# Reading a charged, greasy groove: a nanobody against a RusA family nuclease

How does a small binder hold a surface that is partly salt and partly grease? The target is a RusA family crossover junction endodeoxyribonuclease, an enzyme that cuts the four-way DNA junctions formed in recombination. The site offers exposed strand edges, acidic and basic side chains close together, and a few oily patches. A binder has to match each charge with its opposite, cover the oily parts, and pair with the strand edges.

Target sequence: MTIQLTIDGDPVPAARPRVTRWGTYTPPKYKKYKDYVSLSYKNKFHDNRYFEKGRPIKISIEFFRPIQKSVSKKEYARRLKNTVRPIMKPDIDNYIKAILDGLNGLAWCDDSQIVSIESSKYYSNFPRVEIEISDLKTKADD

Starting nanobody sequence: DVQLQASGGGSVQAGGSLRLSCVASQNISLFDNVGWYRQVPGSQRERVALIFRGRLEYAGSVEGRFTISRDNAKNSIYLQMNNLKPEDSAVYYCRAAYQFTYWGQGTQVTVSS

Structure prediction before any mutation:
Amino acid sequence: MTIQLTIDGDPVPAARPRVTRWGTYTPPKYKKYKDYVSLSYKNKFHDNRYFEKGRPIKISIEFFRPIQKSVSKKEYARRLKNTVRPIMKPDIDNYIKAILDGLNGLAWCDDSQIVSIESSKYYSNFPRVEIEISDLKTKADD
Amino acid sequence: DVQLQASGGGSVQAGGSLRLSCVASQNISLFDNVGWYRQVPGSQRERVALIFRGRLEYAGSVEGRFTISRDNAKNSIYLQMNNLKPEDSAVYYCRAAYQFTYWGQGTQVTVSS
């Protein structure tokens, strides 16, 4: 079984928690995005957890980041045609972490169930994250 | 359950053309994400072309050579491939998605130099 979810809007990378002598806190922009990822799942799938405990899962995540308007018209056109890929911050692993944090406990029980990840980042005039989640068939499922 | 049947692959010399077809067993007008992917053995599948909510997006390696289209009346998704190159050789898979994702079984494209 394979489900699909689109997170509309600019992808937001995970941010490292800041550690102080009074505790740890998560930067507000990342926390808001994580909650938005969770809300996007709940709006589409409600209370359905399609991947219960003990199911190994594969996740495929494509990130579509916006094209910076400050670049030259020539560079903007190259990015719009996808003849170049984003090779700057945010790093793709931080993008991935934001999605996993937002879906953990909702789409699956725990991130330890994820046995395979495929991911790519692209430019687009329609910024979003496209997510595909599937379970891997086991011998017991036969 | 939606079944997708991909066809139109084959062998062609470099510079040639092929048209892939993908026919769905059910009405595809409900899918807001349709596309073509390709895979070479031992590699991850890669996105070739998609239609997302009416917007066309292509991999940079095929931009200007490939054209994706859909015909909802025929429950079909097409990929027109022009000016084919040996690096385009792969198994091509169609995909249709909304809440769930459905994949075709694939059609082989082989481009010889």
């Amino acid at each position: 079984m394979t489900i699909q979810l689109t997170i509309d809007g600019d992808p937001v990378p995970a941010a490292r928690p800041r550690v102080t002598r009074w505790g740890t806190y998560t930067p507000p922009k990342y926390k808001k995005y994580k909650d938005y990822v969770s809300l996007s799942y709940k709006n589409k799938f409600h209370d359905n957890r399609y991947f219960e405990k003990g199911r190994p899962i594969k996740i495929s995540i494509e990130f579509f980041r916006p094209i910076q308007k400050s670049v030259s018209k020539k560079e903007y056109a190259r990015r719009l045609k996808n003849t170049v890929r984003p090779i700057m911050k945010p790093d793709i692993d931080n993008y991935i972490k934001a999605i996993l944090d937002g879906l953990n406990g909702l789409a699956w029980c725990d991130d330890s169930q994820i046995v395979s990840i495929e991911s790519s980042k692209y430019y687009s005039n329609f910024p979003r994250v496209e997510i595909e989640i599937s379970d891997l068939k086991t011998k017991a499922d036969d | 359950d939606v079944q997708l049947q991909a066809s139109g692959g084959g062998s062609v010399q470099a510079g040639g053309s092929l048209r892939l077809s993908c026919v769905a067993s059910q009405n595809i007008s409900l899918f807001d994400n349709v596309g073509w992917y390709r895979q070479v053995p031992g590699s991850q599948r890669e996105r070739v072309a998609l239609i997302f909510r009416g917007r066309l997006e292509y991999a940079g390696s095929v931009e200007g050579r490939f054209t994706i289209s859909r015909d909802n009346a025929k429950n079909s998704i097409y990929l027109q491939m022009n000016n084919l190159k040996p690096e385009d050789s792969a198994v091509y898979y169609c995909r249709a998605a909304y809440q769930f994702t459905y994949w075709g079984q694939g059609t082989q494209v082989t481009v010889s130099s």

Residues are numbered sequentially along each chain, not by an antibody scheme. Every structure and every effect on binding described here is computed by a model; none is measured.

In the starting design, CDR2 places R53 against the target's D8 and E57 against its R128. In CDR3, R95 faces the target's E132, F100 sits among M1, I3 and Y50, and the backbones of Q99 and T101 pair with those of Q4 and T2.

## The CDR2 loop beside F126 and R128

Problem: Does R55K give the target a stronger partner than the starting design, which is the first working design? R55 is in CDR2, where it lies against the target's F126.

Solution: No, an equivalent one is predicted, and the working design stays as it is. K55 still rests on F126. Both side chains are long and positively charged, which probably explains why so little changes.

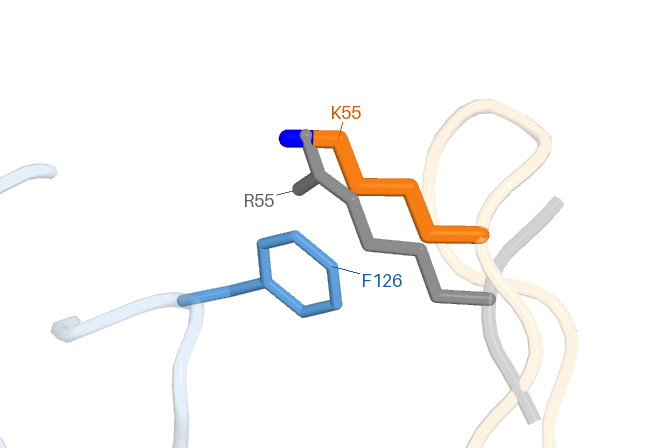
R55K beside the target's F126, with the old side chain in gray, the new one in orange and the target in blue. Dashes in these pictures mark polar contacts in a single prediction; the discussion ignores those that don't recur across predictions.

Problem: How does the pair E57R and Y58L alter the way the binder recognises the target? In CDR2, E57 forms a salt bridge with the target's R128, while Y58 only grazes K81 and N82.

Solution: Recognition is predicted to worsen greatly, and the pair is not kept. The model finds no placement it trusts, so there are no new contacts to read. E57R puts a positive charge where a negative one met R128, a likely source of repulsion, though the share due to Y58L is unknown.

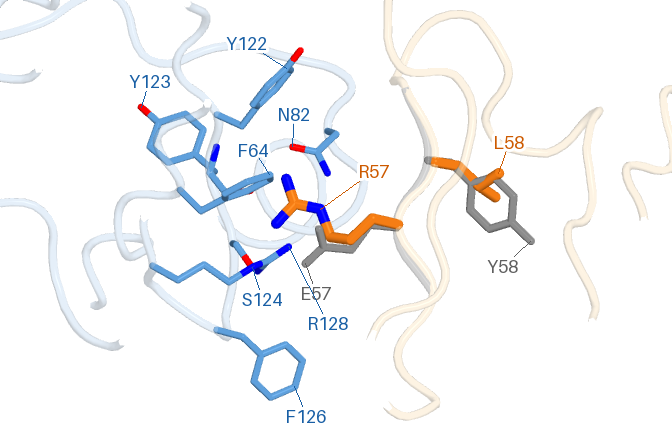
E57R and Y58L laid onto the earlier design's pose, near the target's F126 and R128.

## Where CDR2 and CDR3 share the surface

Problem: Thinking about F52Y together with A97S: is it worth it? F52, in CDR2, covers the target's T6 and R128. A97, in CDR3, sits against Q4.

Solution: Probably, yes. A large gain in binding is predicted, and this variant becomes the working design. Y52 keeps T6 and now meets F126 instead of R128, while S97 has only a slight touch on Q4. R47, in the framework, loses its salt bridge with E62. Tyrosine keeps the aromatic ring and adds a polar group, which may suit this mixed surface, but the two swaps can't be separated and the contacts alone don't account for so large a gain.

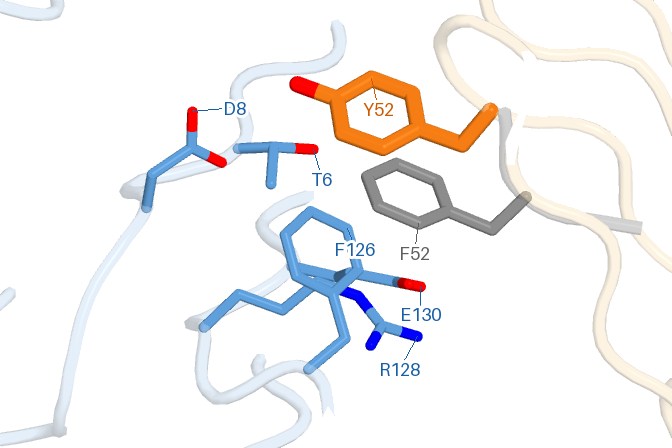
F52Y near the target's T6, F126 and R128.

Problem: Does L50F with F100L make a stronger partner than the working design? L50, in CDR2, lightly touches the target's R128 and E130. F100, in CDR3, fills the oily patch made by M1, I3 and Y50.

Solution: No, a much weaker one is predicted, so the working design stands. F50 has no lasting contact, and L100 keeps only light touches on M1, T2, I3 and Y50. N33 gains a hydrogen bond to E130 and R47 regains E62, yet neither makes up the loss. The smaller, non-aromatic leucine probably covers the patch less well, though L50F may contribute.

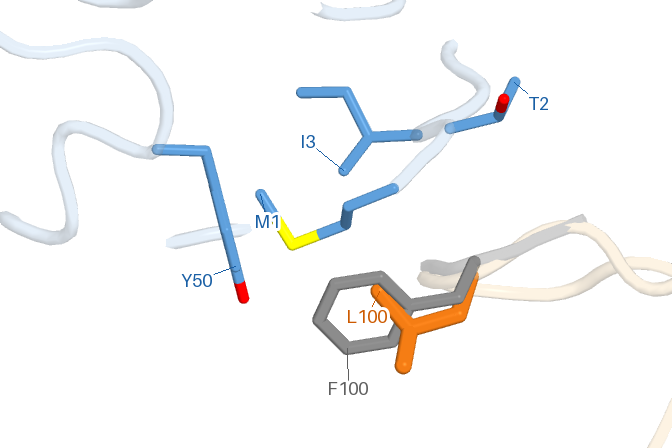
F100L beside the target's M1, I3 and Y50.

## The CDR3 loop along K44 and the strand edge

Problem: How does Y98E alter the way the binder recognises the target? Y98, in CDR3, makes a backbone hydrogen bond to the target's K44 and lays its side chain against the same lysine.

Solution: Recognition is predicted to worsen greatly, and Y98 is kept. The backbone hydrogen bond survives, but the side-chain contact is gone. Next door, Q99 gives up its contacts with K44 and finds Y50 instead. Glutamate has the opposite charge to lysine, so charge alone does not predict this result; the loss of the broad aromatic ring is the likelier reason.

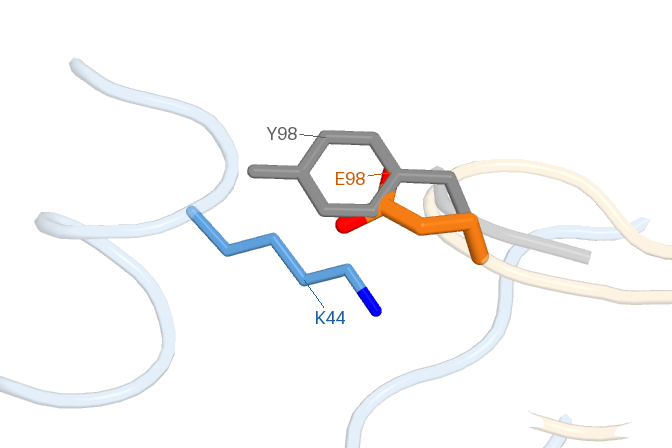
Y98E beside the target's K44.

Problem: Is R95M plus T101V worth making? Both positions are in CDR3. R95 holds the target's E132 in a salt bridge. T101 pairs backbone to backbone with T2, lies against it, and hydrogen bonds to E132.

Solution: Probably not; binding is predicted to fall a long way, and neither swap is carried forward. No trustworthy placement emerges. Both swaps remove a polar partner of E132, which may leave that acid unanswered, but this variant can't say which one matters more.

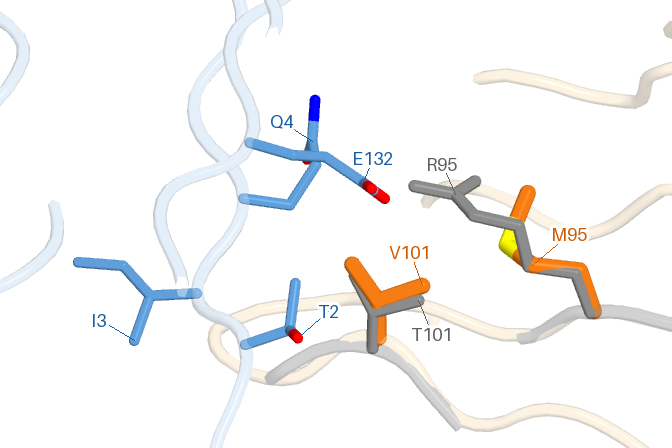
R95M and T101V laid onto the earlier design's pose, near the target's T2 and E132.

## Position 52 and its neighbours

Problem: Does Y52R with F100N give the target a stronger partner? In the working design, Y52 covers T6 and F126, and F100 sits among M1, I3 and Y50.

Solution: No, a far weaker one is predicted, and the working design is unchanged. The model can't place this variant with confidence. Two aromatic side chains give way to a charged one and a small polar one, so oily target surface is probably left poorly covered at both ends of the interface.

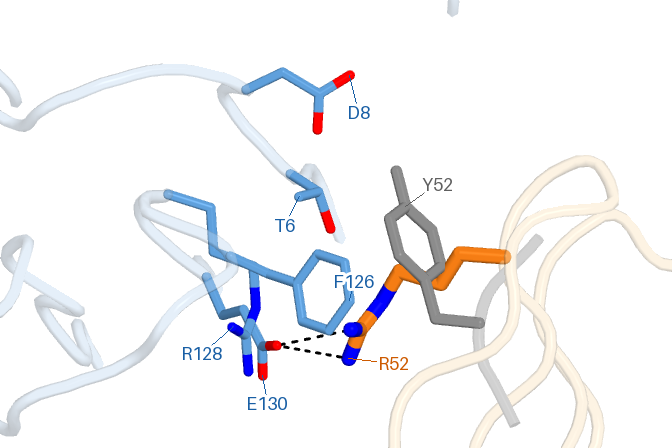
Y52R near the target's T6, F126 and R128.

Problem: How does Y52T with E57R alter the way the binder recognises the target? Y52 again covers T6 and F126, and E57 forms its salt bridge with R128.

Solution: Recognition is predicted to worsen greatly, and both old residues stay. Again no reliable placement appears. The pair removes an aromatic ring and sets arginine toward arginine; either could do harm, and the result doesn't divide the blame.

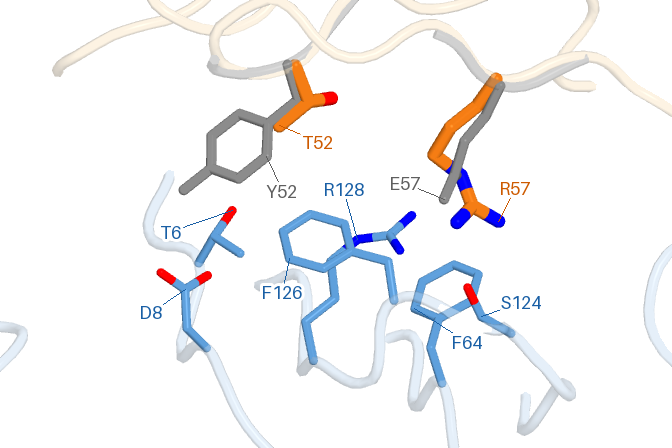
Y52T and E57R laid onto the earlier design's pose, near the target's T6, F126 and R128.

## Back along CDR3: positions 98 to 101

Problem: Is Y98L worth it? Y98 still pairs its backbone with the target's K44 and rests its ring on that side chain.

Solution: Probably not; a large fall in binding is predicted, and Y98 remains. L98 keeps the backbone hydrogen bond but not the side-chain contact. R47 loses a salt bridge with E130 and leans on F64 instead. Leucine is oily but not aromatic, and glutamate failed here too, so the ring itself seems to be what suits K44.

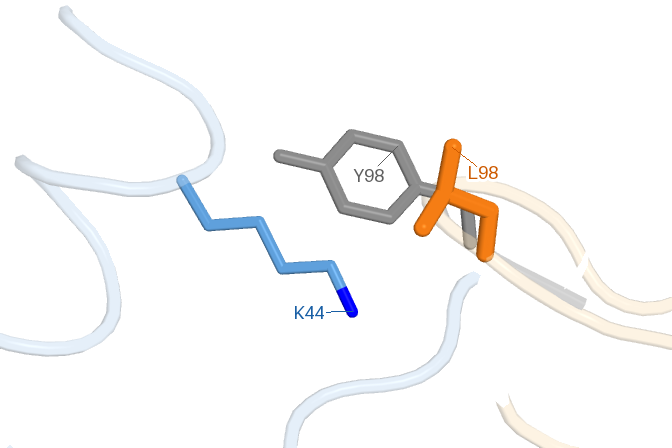
Y98L beside the target's K44.

Problem: Does T101V, now on its own, make a stronger partner than the working design? T101 pairs with the backbone of T2, touches its side chain, and hydrogen bonds to E132.

Solution: Yes, a stronger one is predicted, and V101 joins the working design. The backbone pairing with T2 holds, the hydrogen bond to E132 goes, and V101 now touches both T2 and Q4. Valine has nearly threonine's shape without its polar group, so better nonpolar cover probably outweighs the lost hydrogen bond. Looking back, this makes R95M the likelier culprit in the earlier pair.

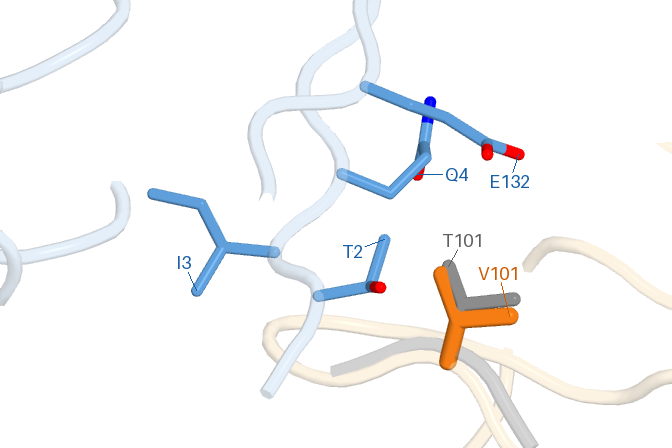
T101V near the target's T2, Q4 and E132.

Problem: How do Q99W and F100I together alter recognition of the target? Q99 pairs backbone to backbone with Q4, hydrogen bonds through its side chain to the backbone of K44, and touches F45. F100 fills the patch of M1, I3 and Y50.

Solution: Recognition is predicted to worsen greatly, and neither swap is kept. W99 retains its hydrogen bonds and even adds contact with K44, but I100 reaches only M1, and V101 loses Q4. The smaller, non-aromatic side chain at 100 probably leaves the patch exposed, though the bulk of W99 may also disturb the loop.

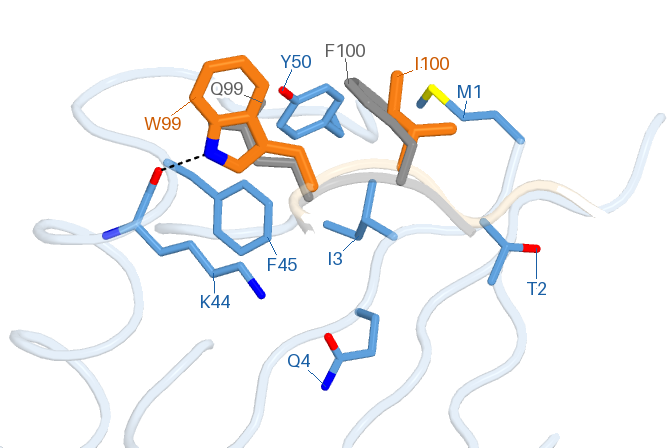
Q99W and F100I near the target's M1, I3, K44 and Y50.

## Both loops against the acidic strand and the F126 loop

Problem: Thinking about R55Y with R95K: worth it? R55 lies on the target's F126, and R95 forms a salt bridge with E132.

Solution: Probably, yes. A gain in binding is predicted, and this variant becomes the working design. Y55 stays on F126 and adds hydrogen bonds to S124 and N125, K95 keeps the salt bridge, and Y52 now also touches D8. An aromatic, polar side chain plausibly suits the F126 loop, but the credit belongs to the pair.

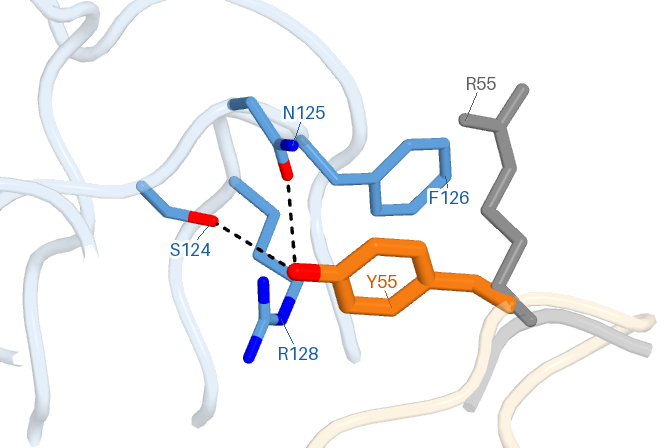
R55Y near the target's S124, N125 and F126.

Problem: Does S97R with F100L give the target a stronger partner? S97 has only a light touch on Q4, and F100 covers M1, I3 and Y50.

Solution: No, a far weaker one is predicted, and the working design holds. R97 gains salt bridges with E130 and E132 and sits against Q4, while L100 keeps only M1. The shrunken cover at 100 is a likely cost, one that the new salt bridges don't repay.

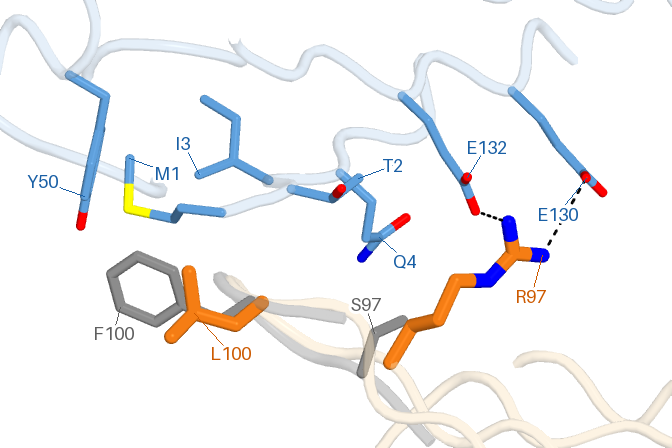
S97R and F100L near the target's M1, Y50, E130 and E132.

Problem: How does V101A alter the way the binder recognises the target? V101 pairs its backbone with T2 and touches both T2 and Q4.

Solution: Recognition is predicted to worsen greatly, so V101 stays. A101 keeps the pairing and T2 but loses Q4. Elsewhere, Y55 drops its hydrogen bond to N125, while R47 gains a salt bridge with E62. Alanine's smaller side chain probably covers too little, although the fall is larger than these contacts explain.

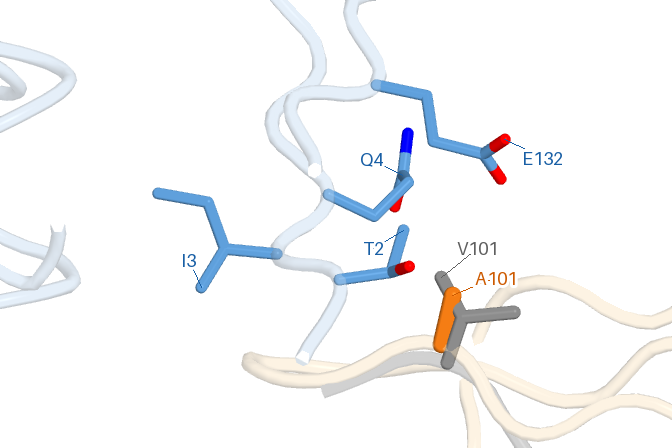
V101A near the target's T2 and Q4.

Problem: Is S97R worth it alone? S97 still only brushes Q4, with E130 and E132 nearby.

Solution: Probably not; binding is predicted to fall, though less severely than when F100L came along. S97 is retained. R97 again bridges to E130 and E132 and lies on Q4, so the contacts look richer and don't explain the loss. The comparison does suggest that F100L brings harm of its own.

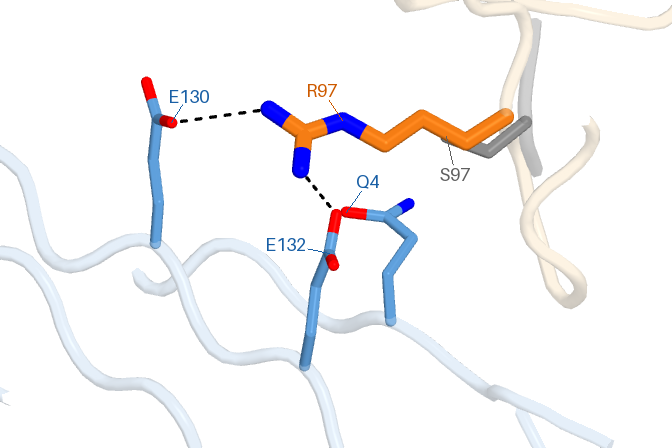
S97R near the target's Q4, E130 and E132.

Problem: Does Y52N with F100H make a stronger partner than the working design? Y52 covers T6, D8 and F126 and hydrogen bonds to D8. F100 fills its usual patch.

Solution: No, a much weaker one is predicted, and both aromatics remain. The binder settles in a different pose, where N52 touches Y122 and H100 finds no lasting partner. Losing two large aromatic contacts probably loosens the original placement, but the swaps can't be judged separately.

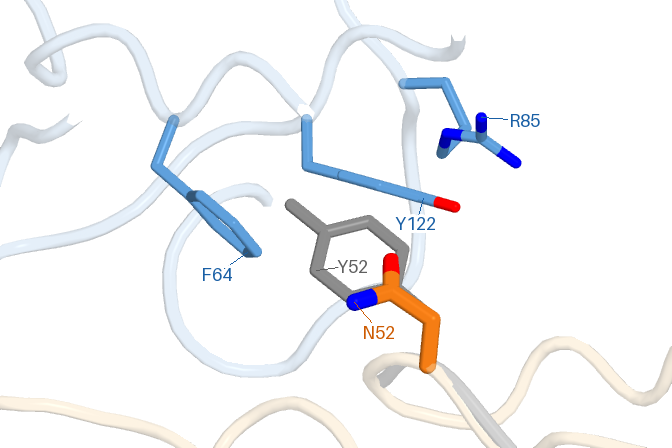
Y52N in its new pose, with the old binder laid onto it, near the target's Y122.

Problem: How does R53K with Y55H alter recognition? R53 forms a salt bridge with D8, and Y55 lies on F126 with hydrogen bonds to S124 and N125.

Solution: Recognition is predicted to be essentially unchanged, so the working design is not replaced. K53 keeps the salt bridge, and H55 keeps F126 but loses both hydrogen bonds. Preserved charge at 53 and a ring at 55 may be enough here.

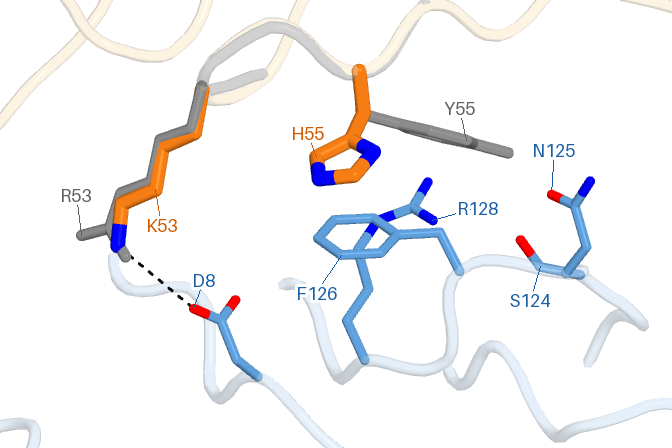
R53K and Y55H near the target's D8, S124, N125 and F126.

## The finished interface

The overall best is the working design that carries F52Y, R55Y, R95K, A97S and T101V, and it is predicted to bind far better than the start.

Final sequence: DVQLQASGGGSVQAGGSLRLSCVASQNISLFDNVGWYRQVPGSQRERVALIYRGYLEYAGSVEGRFTISRDNAKNSIYLQMNNLKPEDSAVYYCKASYQFVYWGQGTQVTVSS

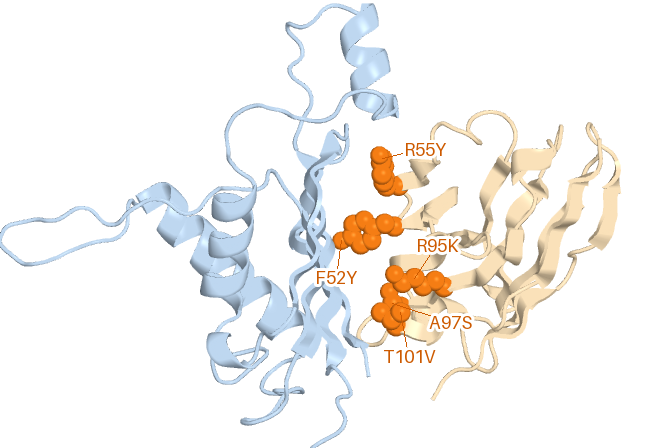
The whole final complex, with the target in pale blue, the binder in pale orange and the side chains that differ from the start as orange spheres.

## What this target wants from a binder

The predictions speak most clearly in CDR3. Position 98 favors tyrosine against K44, since glutamate and leucine each fail alone despite keeping the backbone hydrogen bond. Position 101 favors valine, which beats threonine and, by a wide margin, alanine: the strand edge at T2 and Q4 seems to want a compact nonpolar side chain, but not too small a one. Position 97 favors a small residue, as arginine does worse there even with two new salt bridges.

Position 100 favors phenylalanine in the patch of M1, I3 and Y50. Leucine, isoleucine, asparagine and histidine all appear in failing variants, though always beside another swap. Position 95 favors a positive charge facing E132; arginine and lysine both serve, and methionine looks harmful.

In CDR2, position 52 favors tyrosine over T6, D8 and F126, with the caution that it was never tested alone. Position 53 wants a positive charge for D8, and position 57 a negative one for R128, the latter judged only from paired swaps. Position 55 is forgiving: arginine and lysine are equivalent, and tyrosine and histidine appear so too. The effects of swaps at 50, 58 and 99 remain unresolved.

What the predictions advise against is reversing a charge that already has its partner, trading an aromatic ring for a smaller or charged side chain, and counting new salt bridges as proof of a better fit.